Researcher: What surface does this nanobody cover on its target, a DNA replication protein from Salinicoccus?

Target, possibly a single domain: MLEKYIRNITFPVNKILFDHYSELGLDESEVIILIKLMEHHSDSRPLPDITQLTEGTTLSGRAINMIMEQLIGKSFIEISHDTAERGKAEILSVEPAYRKLAEFISSDKKGVKDEHQIQELFSFVENLYGRALSPSEFERMNSWLADSGYSVDMIKESVNLAYKNQITSLQYVERILNNLNRTPLEPQRERPPVRDWLKGEDLDD

Starting nanobody: QVQLQESGGGLVQPGGSLRLSCAASGTDSELYLMGWYRQAPGKERELVASITSEGVAKYAESVEGRFTISRDNVKNTLYLQMNSLKPEDTAMYYCRDILRGSWGQGTQVTVSS

A model of the two together, with the target as the first chain:
Amino acid sequence: MLEKYIRNITFPVNKILFDHYSELGLDESEVIILIKLMEHHSDSRPLPDITQLTEGTTLSGRAINMIMEQLIGKSFIEISHDTAERGKAEILSVEPAYRKLAEFISSDKKGVKDEHQIQELFSFVENLYGRALSPSEFERMNSWLADSGYSVDMIKESVNLAYKNQITSLQYVERILNNLNRTPLEPQRERPPVRDWLKGEDLDD
Amino acid sequence: QVQLQESGGGLVQPGGSLRLSCAASGTDSELYLMGWYRQAPGKERELVASITSEGVAKYAESVEGRFTISRDNVKNTLYLQMNSLKPEDTAMYYCRDILRGSWGQGTQVTVSS
Repeated sequence: MLEKYIRNITFPVNKILFDHYSELGLDESEVIILIKLMEHHSDSRPLPDITQLTEGTTLSGRAINMIMEQLIGKSFIEISHDTAERGKAEILSVEPAYRKLAEFISSDKKGVKDEHQIQELFSFVENLYGRALSPSEFERMNSWLADSGYSVDMIKESVNLAYKNQITSLQYVERILNNLNRTPLEPQRERPPVRDWLKGEDLDD
Repeated sequence: QVQLQESGGGLVQPGGSLRLSCAASGTDSELYLMGWYRQAPGKERELVASITSEGVAKYAESVEGRFTISRDNVKNTLYLQMNSLKPEDTAMYYCRDILRGSWGQGTQVTVSS
């Protein structure tokens, strides 16, 4: 009961930030504070005071001041006055973080690397199958990258797994992708017996 | 608590220059993200320039190229060099510790012939 409640008390964390923050020049303390700032979905809001930013962390007020400066200097947040309202409090915006993340995905340097990986993916699959991909097959693979958010590596692994089973259907590859993307919490009606995982070696029981 | 005191304001002719200073004192006088703000008569207070402890500066469009914000971390002092002053720059200028929320009392800058 409490475990079900805990599983449902969540907020979304931007996956690009979570997976790539070191490449974006952020350390863990900066990422944690940025995530806390991004948790709110308002375009603009009053700048939180230092007390609010230290709650739930091990960071001192001095550390928070330095982290906020780093986030501003790295263009992940912006502080301004609210010119539409008569207020004297500074306004915090996290829109720069979203722009940085979008640029990271589509940058010429990252995009060139990703574009080469994508071209290598298509060539890899064509070479493996011994034929050119049809327009519908290209469209399906593009939807995996753009719409479903699968990585090039996940697609390669799934294609290889299907090919190991002598299957060159992208429909079958898609089934593999969907299974690999899922945490194995959904299909279980009941948890495994304690006996099974305590033994570890006895899978036939 | 940080205490902020501005100085260097005064009366100057159009095209002239002034240098504002903001000295920090008190038990927490180390400076972090700092800003110069101004308030002209009948207008809202606006940010003029800001600077991080590492020296990364940003400027309002109306002053970019004419004003220079700087700091001395040893003296815990913030500066605003104002060149090519215009009558529109006439305002009370305030020093602010942006993240901690402290304000100075302000120094008047008047640009008139």

Modeller: A helical stretch around target Arg62, Asn65 and Glu69, plus a loop bearing His81 and Glu90, with both chains numbered sequentially. Binder Glu30 pairs with target Arg62, the CDR loops lie along the helix, and binder Tyr37 and Arg96 reach target Glu90. All structures and binding effects here are computed, so experiments might disagree.

Researcher: What does Glu30Arg in CDR1 do, together with Glu54Leu in CDR2?

Modeller: Predicted binding is essentially unchanged, so the starting design remains the current lead. Binder Arg30 replaces a salt bridge to target Arg62 with a like charge, and Leu54 cannot keep the hydrogen bond to target Gln70. Both look costly, and the contacts don't explain the tie.

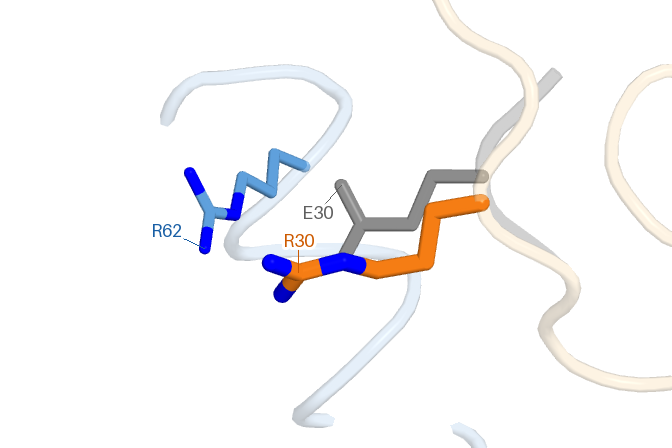
Glu30Arg beside target Arg62, with the old side chain gray, the new one orange and target residues blue. Only one of the repeated predictions is pictured each time, with dashes for its possible hydrogen bonds; the description keeps to bonds found in a majority of the models.

Researcher: And Leu33Asn in CDR1 with Thr52His in CDR2?

Modeller: That design is predicted to bind far more weakly. Binder Leu33 rests on target Ile72, and Thr52 on target Glu69. Asparagine is less hydrophobic and histidine bulkier, which may spoil the fit, but no reliable pose emerges to show it.

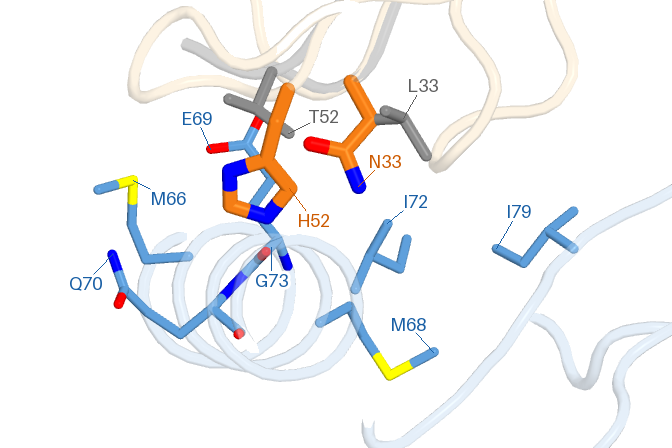
Leu33Asn and Thr52His overlaid on the earlier pose, near target Glu69 and Ile72.

Researcher: How about Val56Tyr in CDR2 and Leu99Phe in CDR3?

Modeller: This pair is predicted to bind far more tightly and becomes the current lead. Binder Val56 has no lasting contact, whereas Tyr56 lies against target Ile72 and Gly73. Phe99 keeps leucine's contacts with target Asn65 and Met68 and adds Ile50, Glu69 and Ile72. The rings probably bury more nonpolar surface, though their contributions can't be separated.

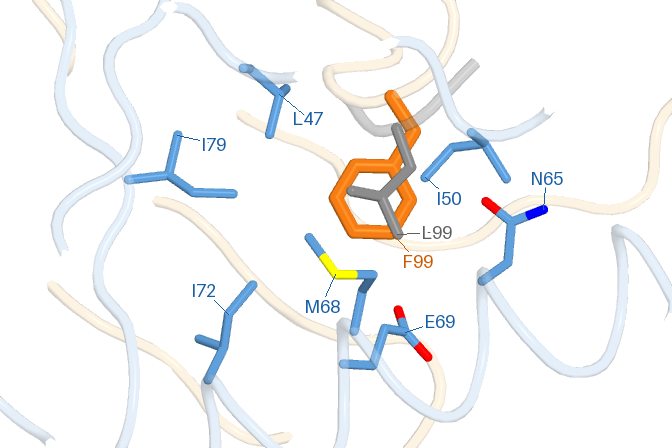
Leu99Phe among target Ile50, Asn65, Met68, Glu69 and Ile72.

Researcher: From there, what about Glu30Pro with Tyr56Asp?

Modeller: Much weaker binding is predicted. Binder Pro30 gives up the salt bridge to target Arg62. The nanobody shifts, and Asp56 hydrogen-bonds to target His116 and, through backbone, Gln119. Those bonds apparently don't replace the lost charge pair and ring packing.

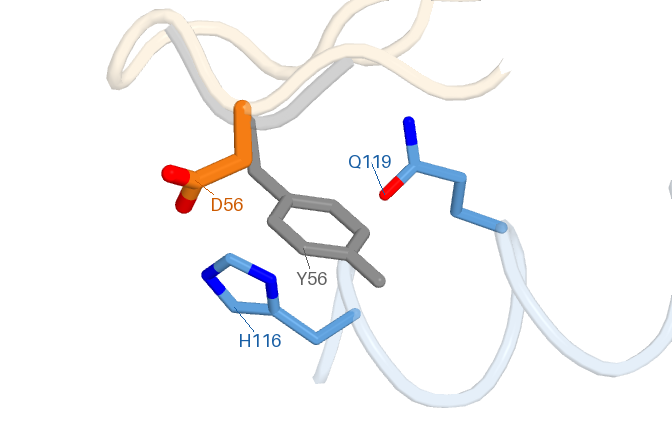
Tyr56Asp with target His116 and Gln119, the two binders overlaid.

Researcher: Suppose Glu30Arg is paired with Glu54Asn?

Modeller: It is predicted to bind far more weakly than the current lead. Binder Arg30 again faces the positive target Arg62, and the shorter Asn54 only grazes target Gln70. Repulsion is a tempting explanation, but Arg30 was tolerated earlier. Both the accompanying swap and the parent design differ here, so the cause stays open.

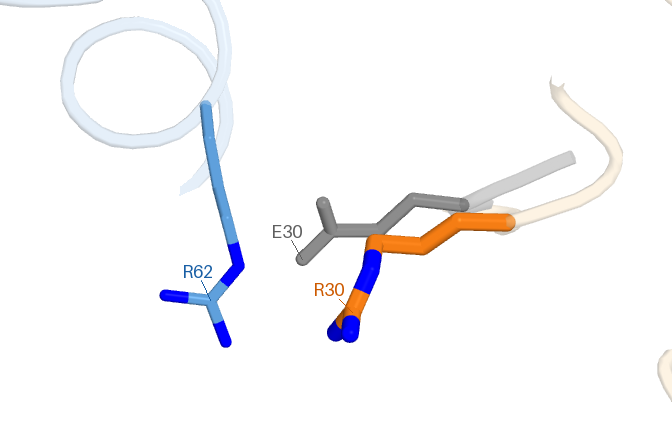
Glu30Arg near target Arg62, the two binders overlaid.

Researcher: What if both CDR tyrosines change, with Tyr32Arg and Tyr56Arg?

Modeller: The design is predicted to bind more weakly. Binder Tyr32 lies on target Asn65 and Glu69, but in the variant's different pose Arg32 meets target Glu115, and Arg56 meets His116 and Gln119. Flexible, charged chains may hold the original helix less well than flat rings.

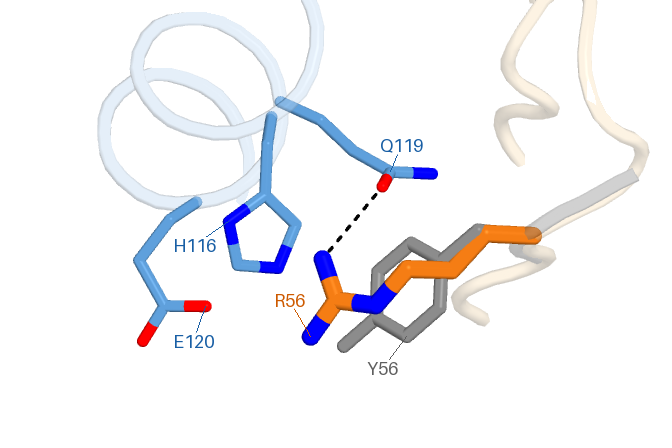
Tyr56Arg near target His116, Gln119 and Glu120, the two binders overlaid.

Researcher: And within CDR2, Ser53Phe with Lys58Ile?

Modeller: It is predicted to bind much more weakly, with no dependable pose. Binder Ser53 hydrogen-bonds to target Glu69 through both side chain and backbone, while Lys58 merely brushes target Glu78. Trading a small hydroxyl for a large ring is the likelier problem.

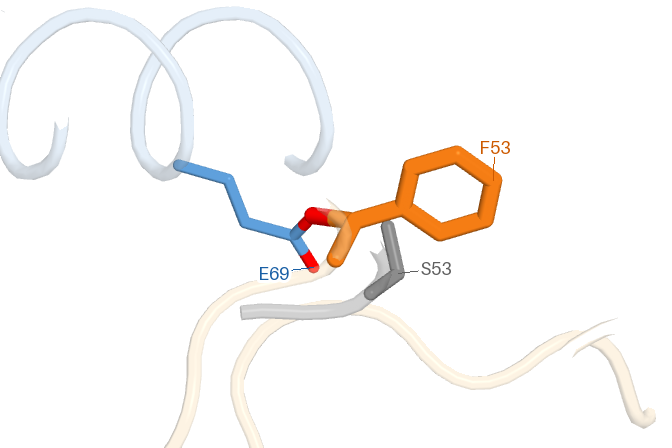
Ser53Phe next to target Glu69.

Researcher: How do Tyr32Leu and Thr52Val fare?

Modeller: Far weaker binding is the prediction, and the placement is uncertain. Both original binder residues touch target Glu69. Leucine lacks tyrosine's ring, and valine keeps threonine's shape without its hydroxyl, so a purely hydrophobic surface may suit this polar spot poorly.

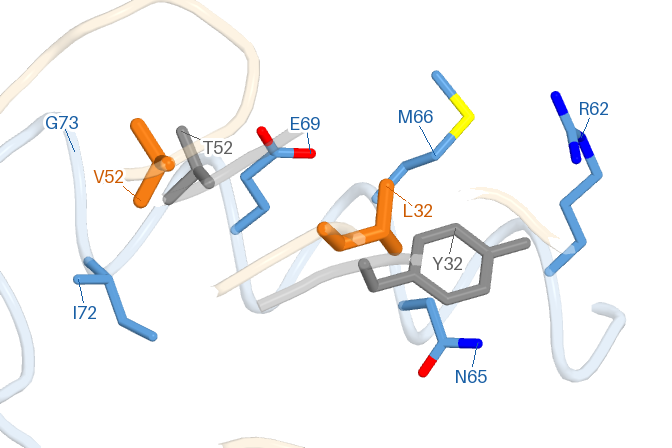
Tyr32Leu and Thr52Val near target Asn65 and Glu69.

Researcher: What about polar residues there, Tyr32Gln and Thr52Arg?

Modeller: These too are predicted to bind far more weakly. Binder Arg52 could in principle pair with target Glu69, but no credible pose appears. With the previous design, this suggests that shape matters as well as polarity, though neither position changes alone.

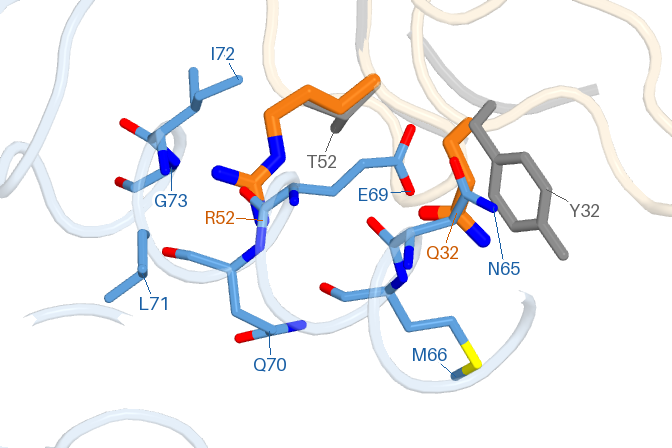
Tyr32Gln and Thr52Arg overlaid on the earlier pose, near target Asn65, Met66 and Glu69.

Researcher: What comes of Glu30Lys with Phe99Leu?

Modeller: The result is predicted to bind more weakly. The nanobody settles elsewhere, with Lys30 forming a salt bridge to target Asp108 and Leu99 touching target Glu115 and Ile118. Losing both the Arg62 pairing and the ring beside target Met68 may leave too little to favor the original site.

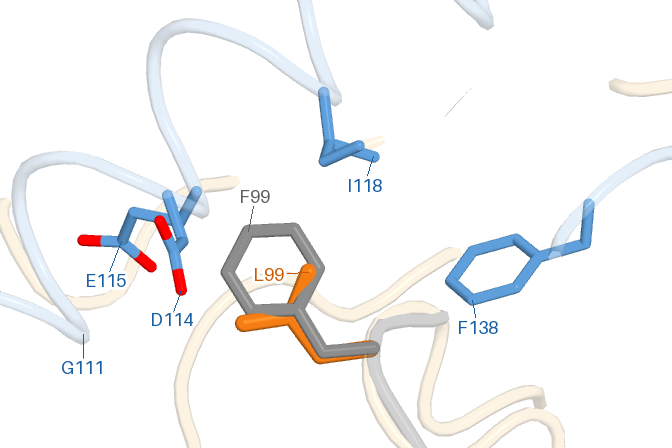
Phe99Leu near target Glu115 and Ile118, the two binders overlaid.

Researcher: And Leu33His with Tyr56Lys?

Modeller: This design is predicted to bind more tightly, and it takes over as the current lead. Binder Leu33 offers target Glu69 only a backbone hydrogen bond. His33 packs against Glu69, bonds to it through its side chain, and makes a backbone bond to target Asn65. Lys56 has no persistent contact.

The pose shifts too. Binder Tyr32 leaves target Glu69 for Ile50, Gly61 and a hydrogen bond to the Arg62 backbone, while Phe99 gains target Leu47 and a backbone bond with Ile50. These gains seem to outweigh losses such as binder Glu54's bond to target Gln70. Histidine is the plausible driver, but the swaps come together.

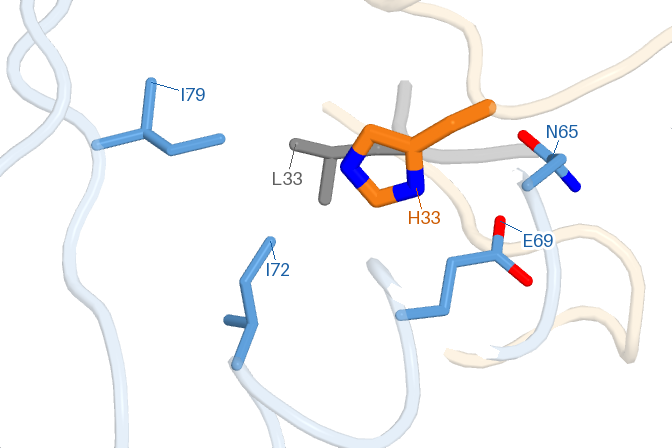
Leu33His with target Asn65, Glu69 and Ile72.

Researcher: On that design, what do Phe99Ser and Arg100Ser do in CDR3?

Modeller: They are predicted to make it bind far more weakly, and no trustworthy pose remains. Serine is too small and polar to cover target Leu47, Ile50 and Met68 as binder Phe99 does. Arg100 only skims target Asp49 and Ile50, so the missing ring is the main suspect.

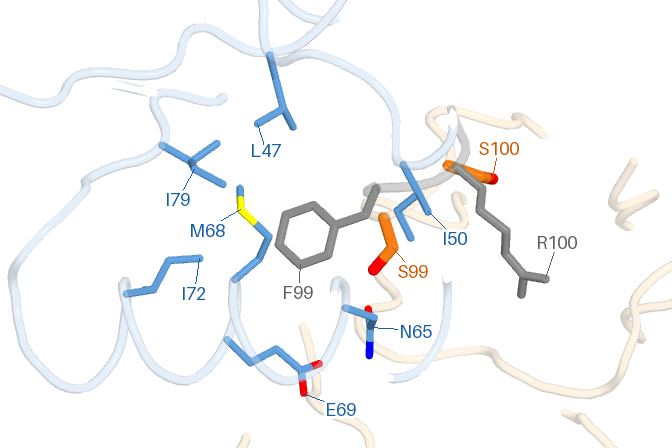
Phe99Ser and Arg100Ser overlaid on the earlier pose, near target Leu47, Ile50 and Met68.

Researcher: How about Ser53Leu in CDR2 with Ile98Asp in CDR3?

Modeller: That combination is predicted to bind much more weakly, without a settled pose. Binder Leu53, like Phe53 earlier, has no hydroxyl for target Glu69. Ile98 sits at the fringe of target Glu90, where an aspartate could be repelled. Either might contribute.

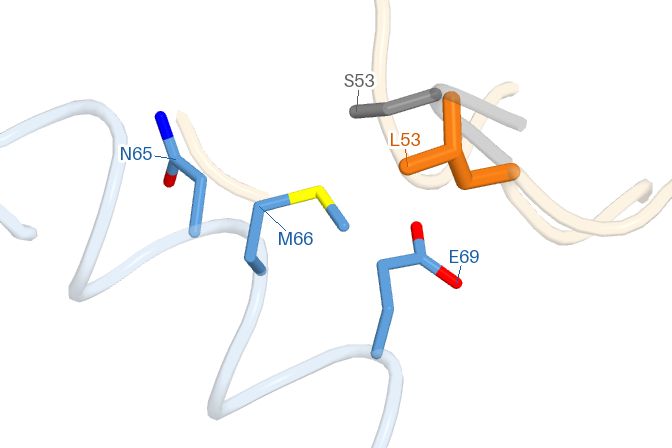
Ser53Leu near target Asn65, Met66 and Glu69.

Researcher: And Ser29Phe in CDR1 with Phe99Ile?

Modeller: Again, far weaker binding is predicted, with the pose unresolved. Binder Ser29 has no regular contact to lose. Ile99 stays hydrophobic, but its branched shape may fit between target Ile50 and Met68 less well than a ring. Phe29 could also disturb its own loop.

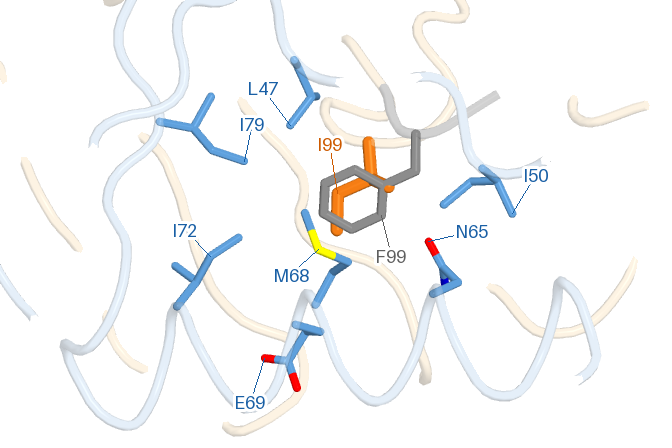
Phe99Ile near target Leu47, Ile50, Asn65 and Met68.

Researcher: What happens with Tyr32Asp and Arg100Ile?

Modeller: The nanobody is predicted to bind far more weakly and cannot be placed reliably. Binder Asp32 might seem a match for target Arg62, but Tyr32 bonds to that residue's backbone while covering Ile50, Gly61 and Asn65. Aspartate probably lacks the reach and surface, though losing Arg100 may matter too.

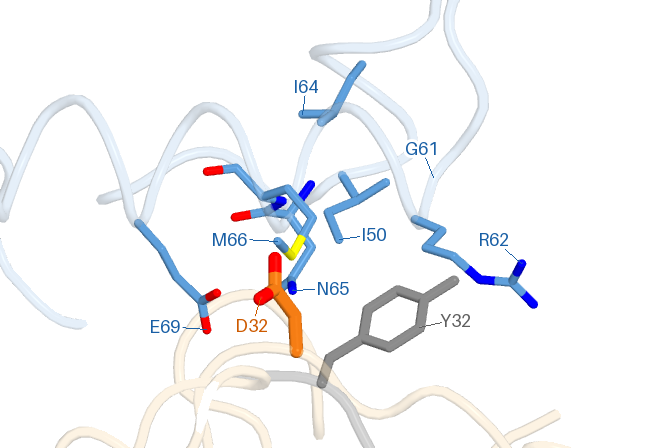
Tyr32Asp overlaid on the earlier pose, near target Ile50, Gly61, Arg62 and Asn65.

Researcher: What about Glu54Phe with Arg96Leu in CDR3?

Modeller: It is predicted to bind much more weakly. Binder residue 54 moves from target Met66 to Glu69 and Gly73, and Leu96 cannot keep the salt bridge to target Glu90. As the pose shifts, binder Tyr32 loses target Ile50, Gly61 and the Arg62 backbone. The new packing apparently fails to compensate.

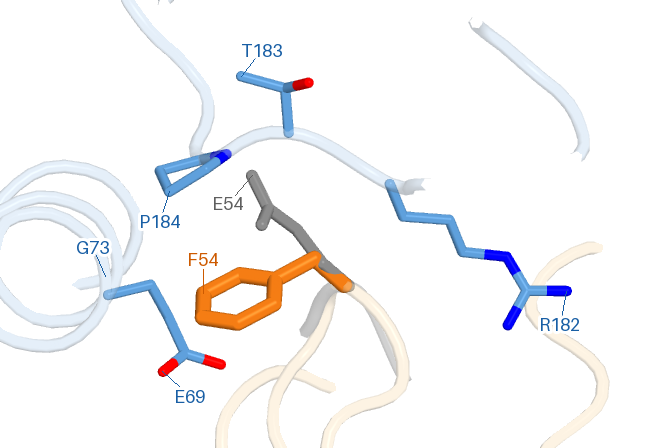
Glu54Phe near target Glu69 and Gly73, the two binders overlaid.

Researcher: And Phe99Leu with Arg100Gln?

Modeller: This one is predicted to bind far more weakly. Binder Leu99 keeps target Asn65 and Met68 but loses Leu47 and Ile50, backbone bond included, and Gln100 hardly reaches target Asn65. The pose shifts, His33 gains target Ile72, and Tyr32 sheds the same contacts as in the previous design. Phe99 may therefore help position CDR1 as well.

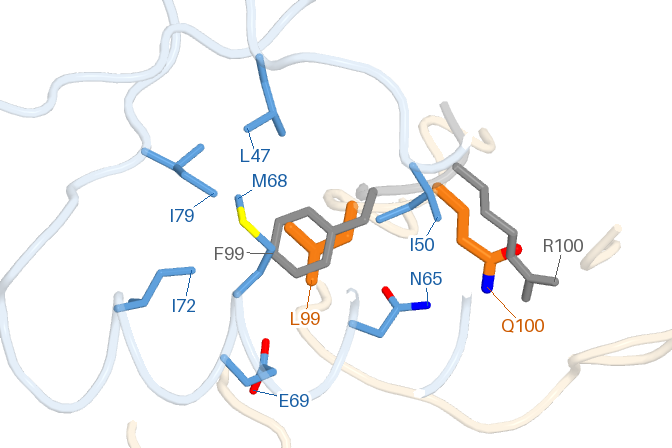
Phe99Leu and Arg100Gln near target Leu47, Ile50, Asn65 and Met68.

Researcher: Which design comes out best overall?

Modeller: The one carrying Leu33His, Val56Lys and Leu99Phe. It is predicted to bind far more tightly than the start, and its modelled interface is confident.

Final nanobody: QVQLQESGGGLVQPGGSLRLSCAASGTDSELYHMGWYRQAPGKERELVASITSEGKAKYAESVEGRFTISRDNVKNTLYLQMNSLKPEDTAMYYCRDIFRGSWGQGTQVTVSS

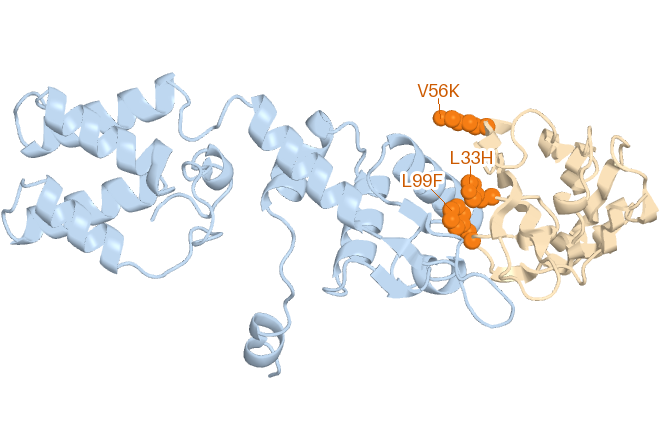
The final complex, with the target pale blue, the binder pale orange and side chains that differ from the start as orange spheres.

Researcher: So what does this target want from a binder?

Modeller: The predictions favor aromatic rings on the helical face: binder Phe99 over target Leu47, Ile50 and Met68, and Tyr32 beside target Gly61 and Arg62. Around target Glu69 they favor hydrogen bonding from binder His33 and Ser53, with compact Thr52 alongside. Binder Arg96 and Tyr37 hold target Glu90, and framework Tyr37, Leu47 and Trp103 cover the target loop from His81 to Glu85. Binder Glu30 complements target Arg62, although the evidence that it is needed is mixed, and position 56 need not touch the target.

Since the swaps all come in pairs, single-position lessons remain inferences. With that caution, the predictions favor avoiding nonaromatic residues at binder positions 32 and 99, bulky hydrophobic ones at 53, replacements for Thr52, and loss of the positive charge at 96.